Scientist: Which surface of the target does this nanobody cover? The target is listed as proline racemase, and the sequence may be just one domain of it.

Target: MIYDAENTFLWQKDVASVGTGGIDSDVVYLGKGDAVQPLWLAVTVSAPLSDDATVTVETSEKETMAGKKTLGTFTLAKGERKLAAKLPVGVLGYVRVHVAAASGTLGAAKMNAVLVLDTDL

Starting nanobody: QVQLQESGGGLVQAGGSLRLSCAASRSLNSRVLMNWYRQPPGMQRELVATIVSYGRTLYADSVKGRFTISRDRARNTVYLQMNSLKPEDTGVYYCNAQEILEGPIEFDDYWGQGTQVTVSS

Computed backbone of the complex, before any changes:
Amino acid sequence: MIYDAENTFLWQKDVASVGTGGIDSDVVYLGKGDAVQPLWLAVTVSAPLSDDATVTVETSEKETMAGKKTLGTFTLAKGERKLAAKLPVGVLGYVRVHVAAASGTLGAAKMNAVLVLDTDL
Amino acid sequence: QVQLQESGGGLVQAGGSLRLSCAASRSLNSRVLMNWYRQPPGMQRELVATIVSYGRTLYADSVKGRFTISRDRARNTVYLQMNSLKPEDTGVYYCNAQEILEGPIEFDDYWGQGTQVTVSS
């Protein structure tokens, strides 16, 4: 699998007004099936969040994300600034993340959600 | 534990160039984000550039096209080439490494001591 500069879900995204309805990231094409090397999702924020952030990894065979499936859900807890998780298996081609607050809003912060390649395995 | 050592800062005229270096005390694993931050006088520290394990680079809008982050894994060193410097680039520049650990939701977070960059008009 060849990863390019567009393998970024969120970059310096202002999340101040993100509530329980959440936001969708850009859609990233990863190809169907297994990567040769494992990928990690790294989520960081510029300031501690005001609420727990739910980060849901979604996949589809279509760039429109029609027929999307959830691969996994992770929580960046209120007050924390970083989260790392192995990208779940079962990618159908296209992937995005959906980020939502648990009950209120995420607060004044900028969020990065990027893929990190693990070449040590 | 990792120690990060910045070098290459100094006083430079507007329009000039500087190259910052950040040497790590050991090899970092492949699941790492290497970052440069800066702290302008009287302001909060801000993210300038990121390089991830497979060579992908990301930049703040204010420096895009002028700054280049790069990494020499053999030397455990990250560079920031800063061209077309402006007085607003003045600040303390910090090297930061975020090394993802095997385990749920963890980074190790390492900071250098900083190097002063002053851009005179």

Colleague: Mostly a face of strands carrying the target's W11, W40, A42, K82 to K86 and V116, plus the acidic tail around D118 and D120. Numbering runs sequentially along each chain, with no antibody scheme. All the structures, and every gain, loss or unchanged result, are computational estimates.

Scientist: What does the binder's S30E swap do?

Colleague: It gives a predicted loss. In CDR1, S30 hydrogen-bonds to the target's D118, T119 and D120. The mutant can't be placed reliably on the target, so its contacts are unknown, but glutamate's negative charge is probably unwelcome beside those aspartates.

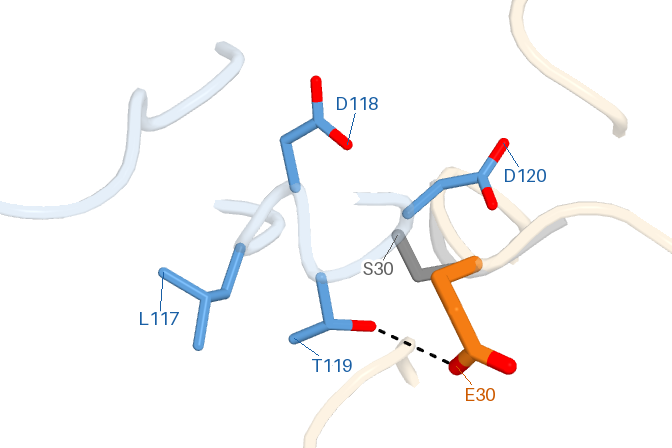
S30E beside target L117 to D120, with the old side chain gray, the new one orange and target residues blue. Throughout, dashed lines are the polar contacts of just the one model drawn; some don't hold up in repeat predictions, and the text doesn't count them.

Scientist: And next door, R31N?

Colleague: A large predicted loss. R31 lies against the target's W40 and forms a salt bridge with D118. Asparagine is shorter and neutral, so it presumably gives up both the reach and the charge pairing. No dependable binding mode emerges.

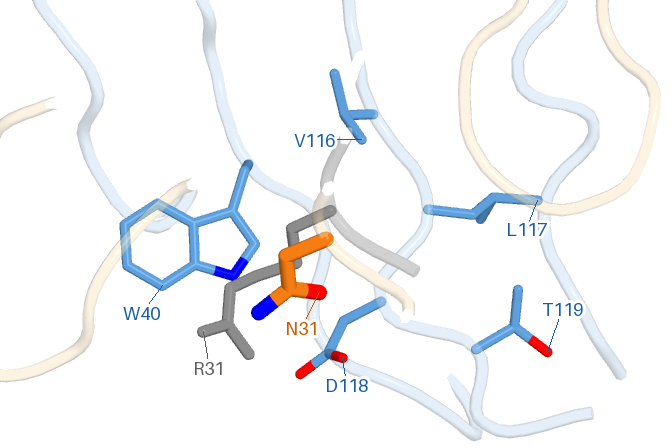
R31N with target W40 and V116 to T119.

Scientist: What about I100W, in CDR3?

Colleague: The predicted loss is large here too. I100 nestles among the target's W40, A84 and V116, a hydrophobic patch. The mutant's position is uncertain, but tryptophan may simply be too bulky for that space.

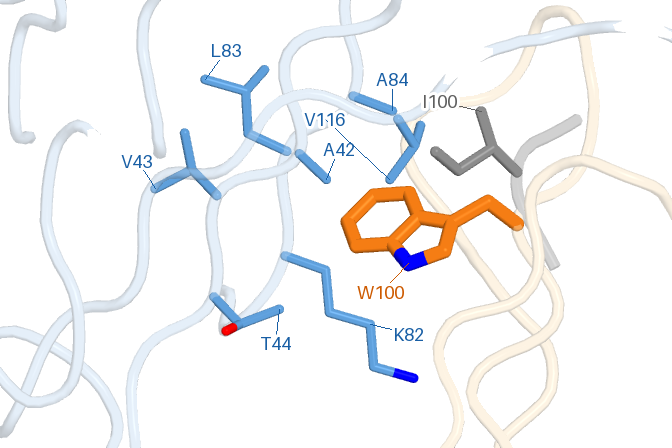
I100W with target A42 to T44, K82 to A84 and V116.

Scientist: Back at 31, how does R31V fare?

Colleague: It brings a large predicted loss, with no trustworthy model of the complex. Valine is nonpolar, but it cannot pair with D118 and is probably too short to cover W40. Since asparagine also loses, I infer that length, positive charge or both matter here.

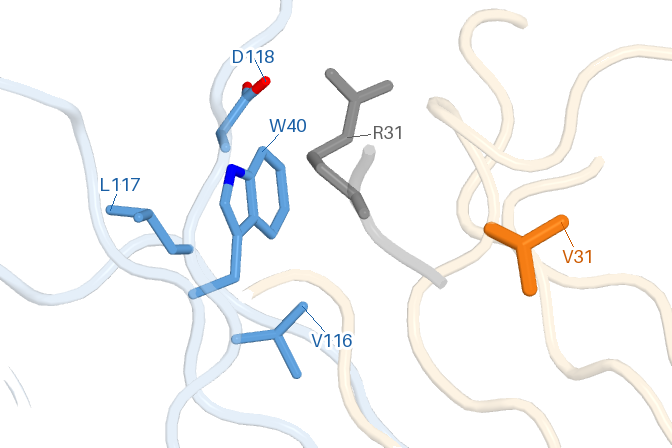
R31V laid onto the earlier design's pose, with target W40 and V116 to D118.

Scientist: And I100V?

Colleague: Removing that one carbon causes a large predicted loss and leaves the docking unresolved. Valine may underfill the space between W40, A84 and V116. With larger and smaller residues both losing, the site seems to need a close fit.

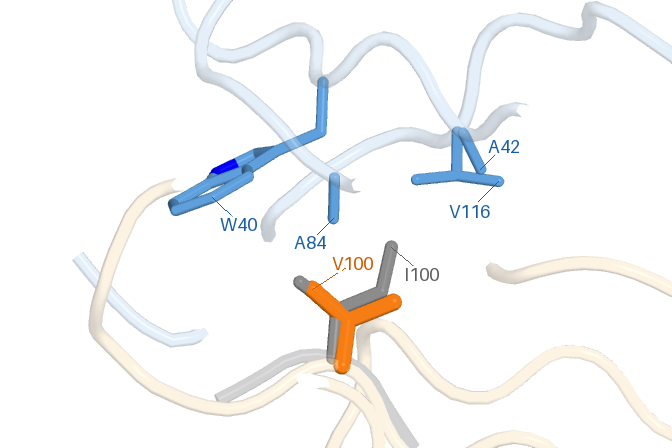
I100V with target W40, A42, A84 and V116.

Scientist: What happens with S30H/R56M together?

Colleague: The prediction is essentially unchanged. H30 rests against the target's T119 and D120 and bonds to the D120 backbone, but drops serine's bonds to D118 and T119. In CDR2, M56 trades a hydrogen bond with the target's T8 for contact with A5, while the binder's Y54 settles against L115. The swaps could be individually neutral or could offset each other. The starting sequence remains the working design.

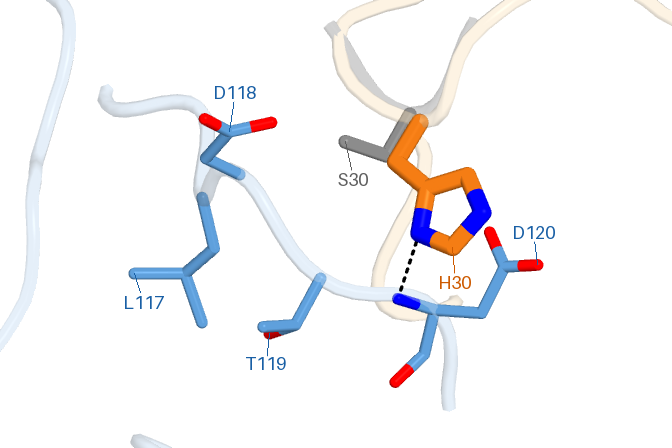
The S30H swap with target L117 to D120.

Scientist: How about G55R in CDR2?

Colleague: That is a predicted gain, and it becomes the working design. G55 has no consistent target contact, and R55 only grazes M1, D4 and T119. Elsewhere, the binder's V52 now meets the target's V116 and its R73 forms a salt bridge with D120, while Y54 loses its contact with L117. The benefit may be indirect, from a small repositioning or from added positive charge near an acidic surface.

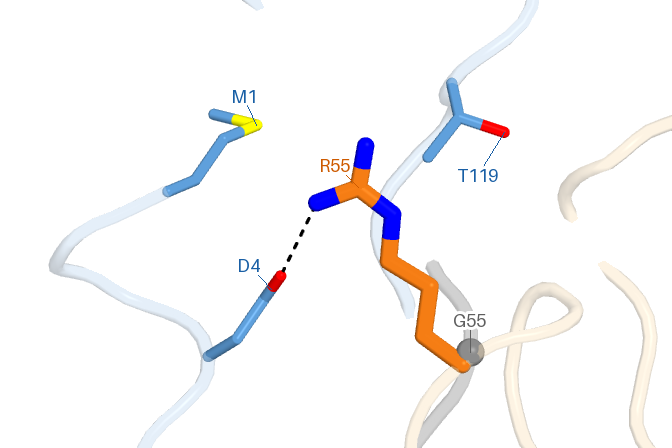
G55R with target M1, D4 and T119.

Scientist: With R55 in place, what does T50I do?

Colleague: It produces a large predicted loss. T50 in CDR2 sits against the target's W11. A more hydrophobic neighbor might seem to suit tryptophan, yet the mutant finds no convincing placement. The extra bulk or the missing hydroxyl could be responsible.

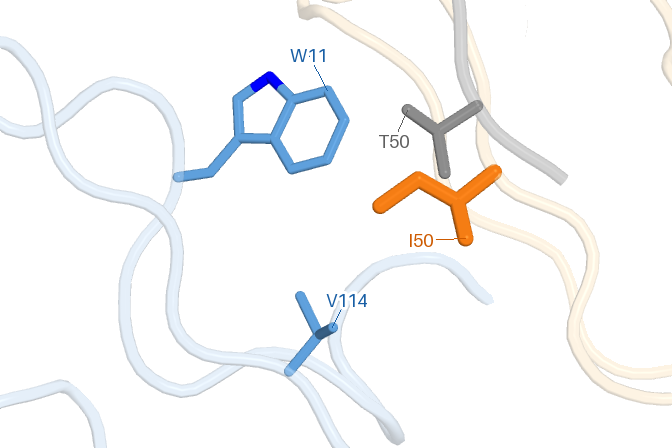
T50I with target W11 and V114.

Scientist: And V52M/L58V, in the same region?

Colleague: Together they give a large predicted loss. V52 contacts the target's V116 and L58 contacts W11, and the mutant's arrangement can't be trusted. Methionine might crowd the first contact or valine fall short of the second, but the pair doesn't reveal which swap matters.

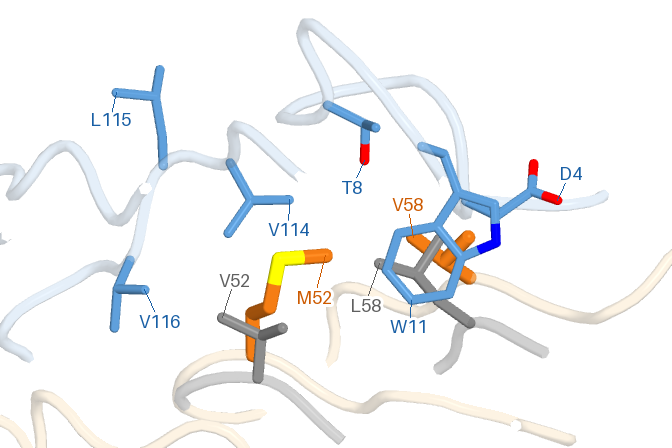
V52M/L58V with target D4, T8, W11 and V114 to V116.

Scientist: What about T50L/S53I?

Colleague: Another large predicted loss, without a well-defined complex. T50 borders W11, and S53 starts out hydrogen-bonded to the backbone of the target's L117. Both swaps replace a small hydroxyl side chain with a larger greasy one. That fits the T50I result, though it says nothing firm about S53I alone.

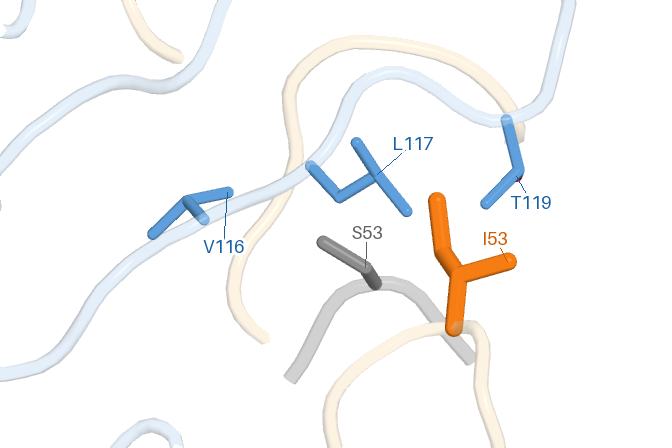
S53I laid onto the earlier design's pose, with target V116, L117 and T119.

Scientist: How does R31N behave now that the binder carries R55?

Colleague: It is still a large predicted loss, and the placement is again uncertain. The arginine at 55 apparently cannot stand in for R31's contacts with W40 and D118.

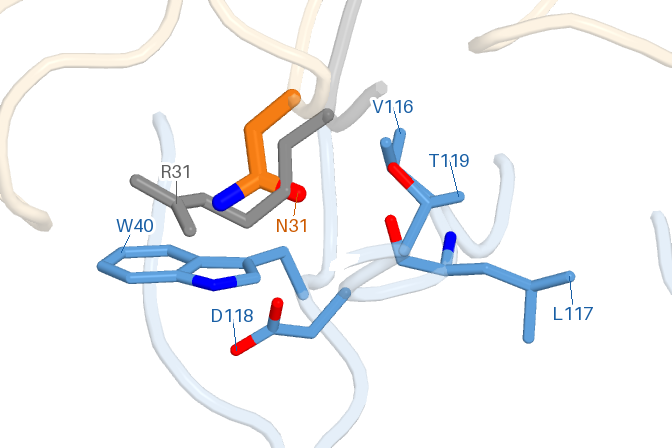
R31N in the R55 background, with target W40 and V116 to T119.

Scientist: What comes of L28F/L101G?

Colleague: A predicted gain, so both swaps join the working design. Position 28 in CDR1 has no lasting target contact as either residue. L101 in CDR3 has none either, and G101 just brushes W40. The salt bridge from the binder's D109 to the target's K82 actually disappears. The contacts don't explain this result, and neither swap can take the credit alone.

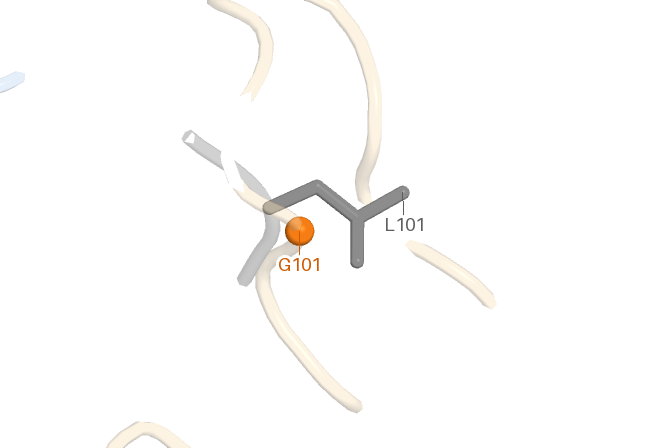
L101G, with no target residue close enough to be drawn.

Scientist: And S30T/L33R in CDR1?

Colleague: That mutant shows a large predicted loss and has no reliable fit to the target. S30 bonds to the acidic tail, and L33 leans on the target's V116. Putting a charge against valine is a plausible cause, but threonine's extra methyl group could also interfere.

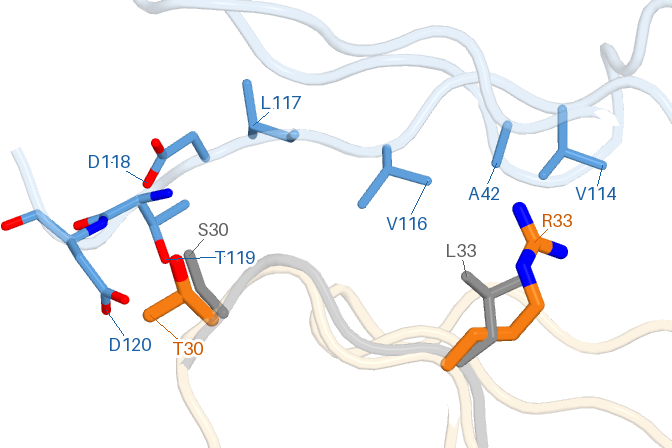
S30T/L33R laid onto the earlier design's pose, with target A42, V114 and V116 to D120.

Scientist: What does L33E do by itself?

Colleague: The result is a large predicted loss, with the binding mode unsettled. Glutamate puts a carboxylate where leucine makes a nonpolar contact with V116. Mutants with either charge at 33 lose, which suggests a hydrophobic site, though only this one isolates the position.

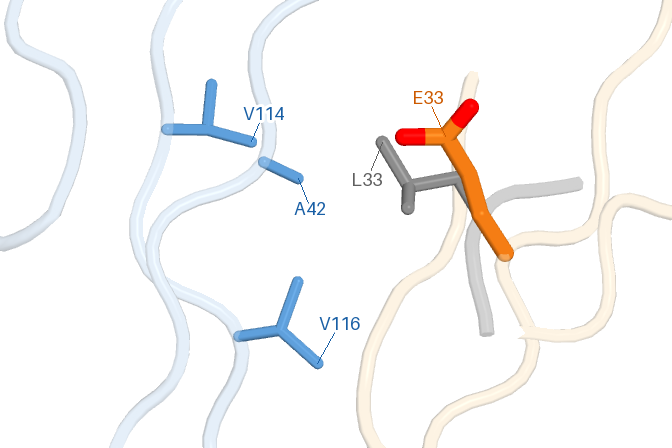
L33E with target A42, V114 and V116.

Scientist: How about Q98F in CDR3?

Colleague: It delivers a large predicted gain and is carried forward. Q98 only skims the target's T44, whereas F98 lies across A42, T44, K82 and A84. The ring likely covers a shallow patch of small side chains and the lysine's hydrocarbon stem that glutamine leaves exposed.

Other binder residues engage too: L33 reaches A42, N96 hydrogen-bonds to K82, and P104 makes a backbone bond with K86. S30 gives up its backbone-mediated bonds with D120, and T50 its contact with W11, so those particular contacts appear dispensable.

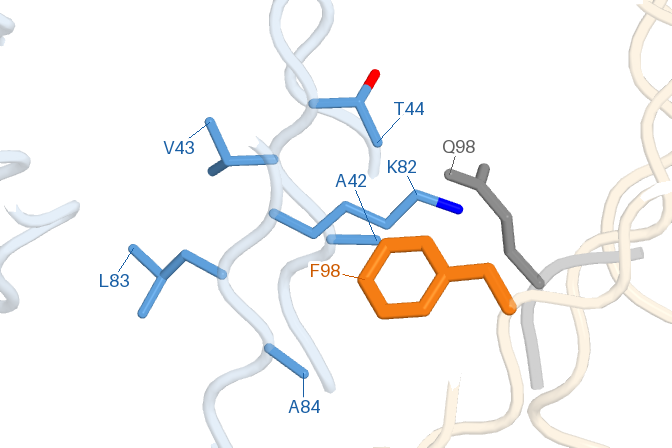
Q98F with target A42 to T44 and K82 to A84.

Scientist: And R56W/G101R?

Colleague: There is no appreciable predicted change, so the working design stays. R56 hydrogen-bonds to the target's T8 and the backbones of N7 and L115. W56 instead bonds to the I2 backbone and spreads over I2, Y3, D4, L117 and T119. R101, like glycine, hardly reaches W40. The binder's S30, T50 and S53 recover earlier contacts, while L33 loses V116. The new packing may merely compensate for what is lost.

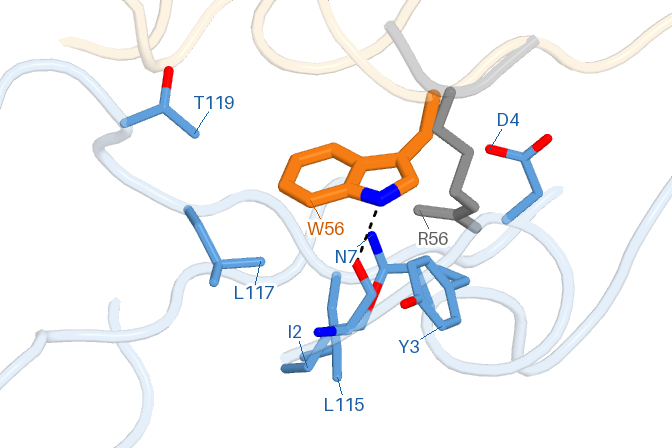
R56W with target I2 to D4, N7, L115, L117 and T119.

Scientist: Which design comes out best overall?

Colleague: The one carrying L28F/G55R/Q98F/L101G. It shows a large predicted gain over the start, and its interface is modelled with confidence.

Final nanobody: QVQLQESGGGLVQAGGSLRLSCAASRSFNSRVLMNWYRQPPGMQRELVATIVSYRRTLYADSVKGRFTISRDRARNTVYLQMNSLKPEDTGVYYCNAFEIGEGPIEFDDYWGQGTQVTVSS

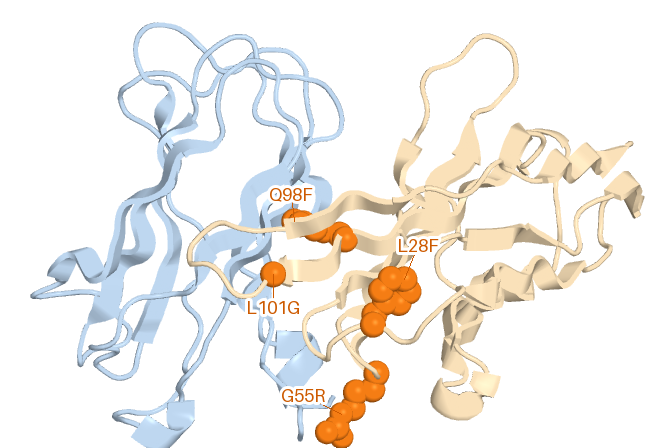
The whole final complex, with the target pale blue, the binder pale orange and the side chains that differ from the start as orange spheres.

Scientist: So what does this target want from a binder?

Colleague: The predictions favor close-fitting hydrophobic cover of its strand face. That means phenylalanine at binder position 98 over A42, T44, K82 and A84, isoleucine at 100 among W40, A84 and V116, and leucine at 33 against A42 and V116. The binder's L47 and L58 flank W11, V52 meets V116, and F107, N96 and D109 gather around K82, though none of these is tested alone.

Near the acidic tail, they favor arginine at 31, which also covers W40, arginine at 55, and serine at 30, where histidine is tolerated in one pairing. Position 56 looks adaptable, again judging from paired swaps, and F28 with G101 helps for unclear reasons.

They argue against glutamate at 30, short neutral residues at 31, charge at 33, larger greasy side chains at 50, and either enlarging or trimming I100.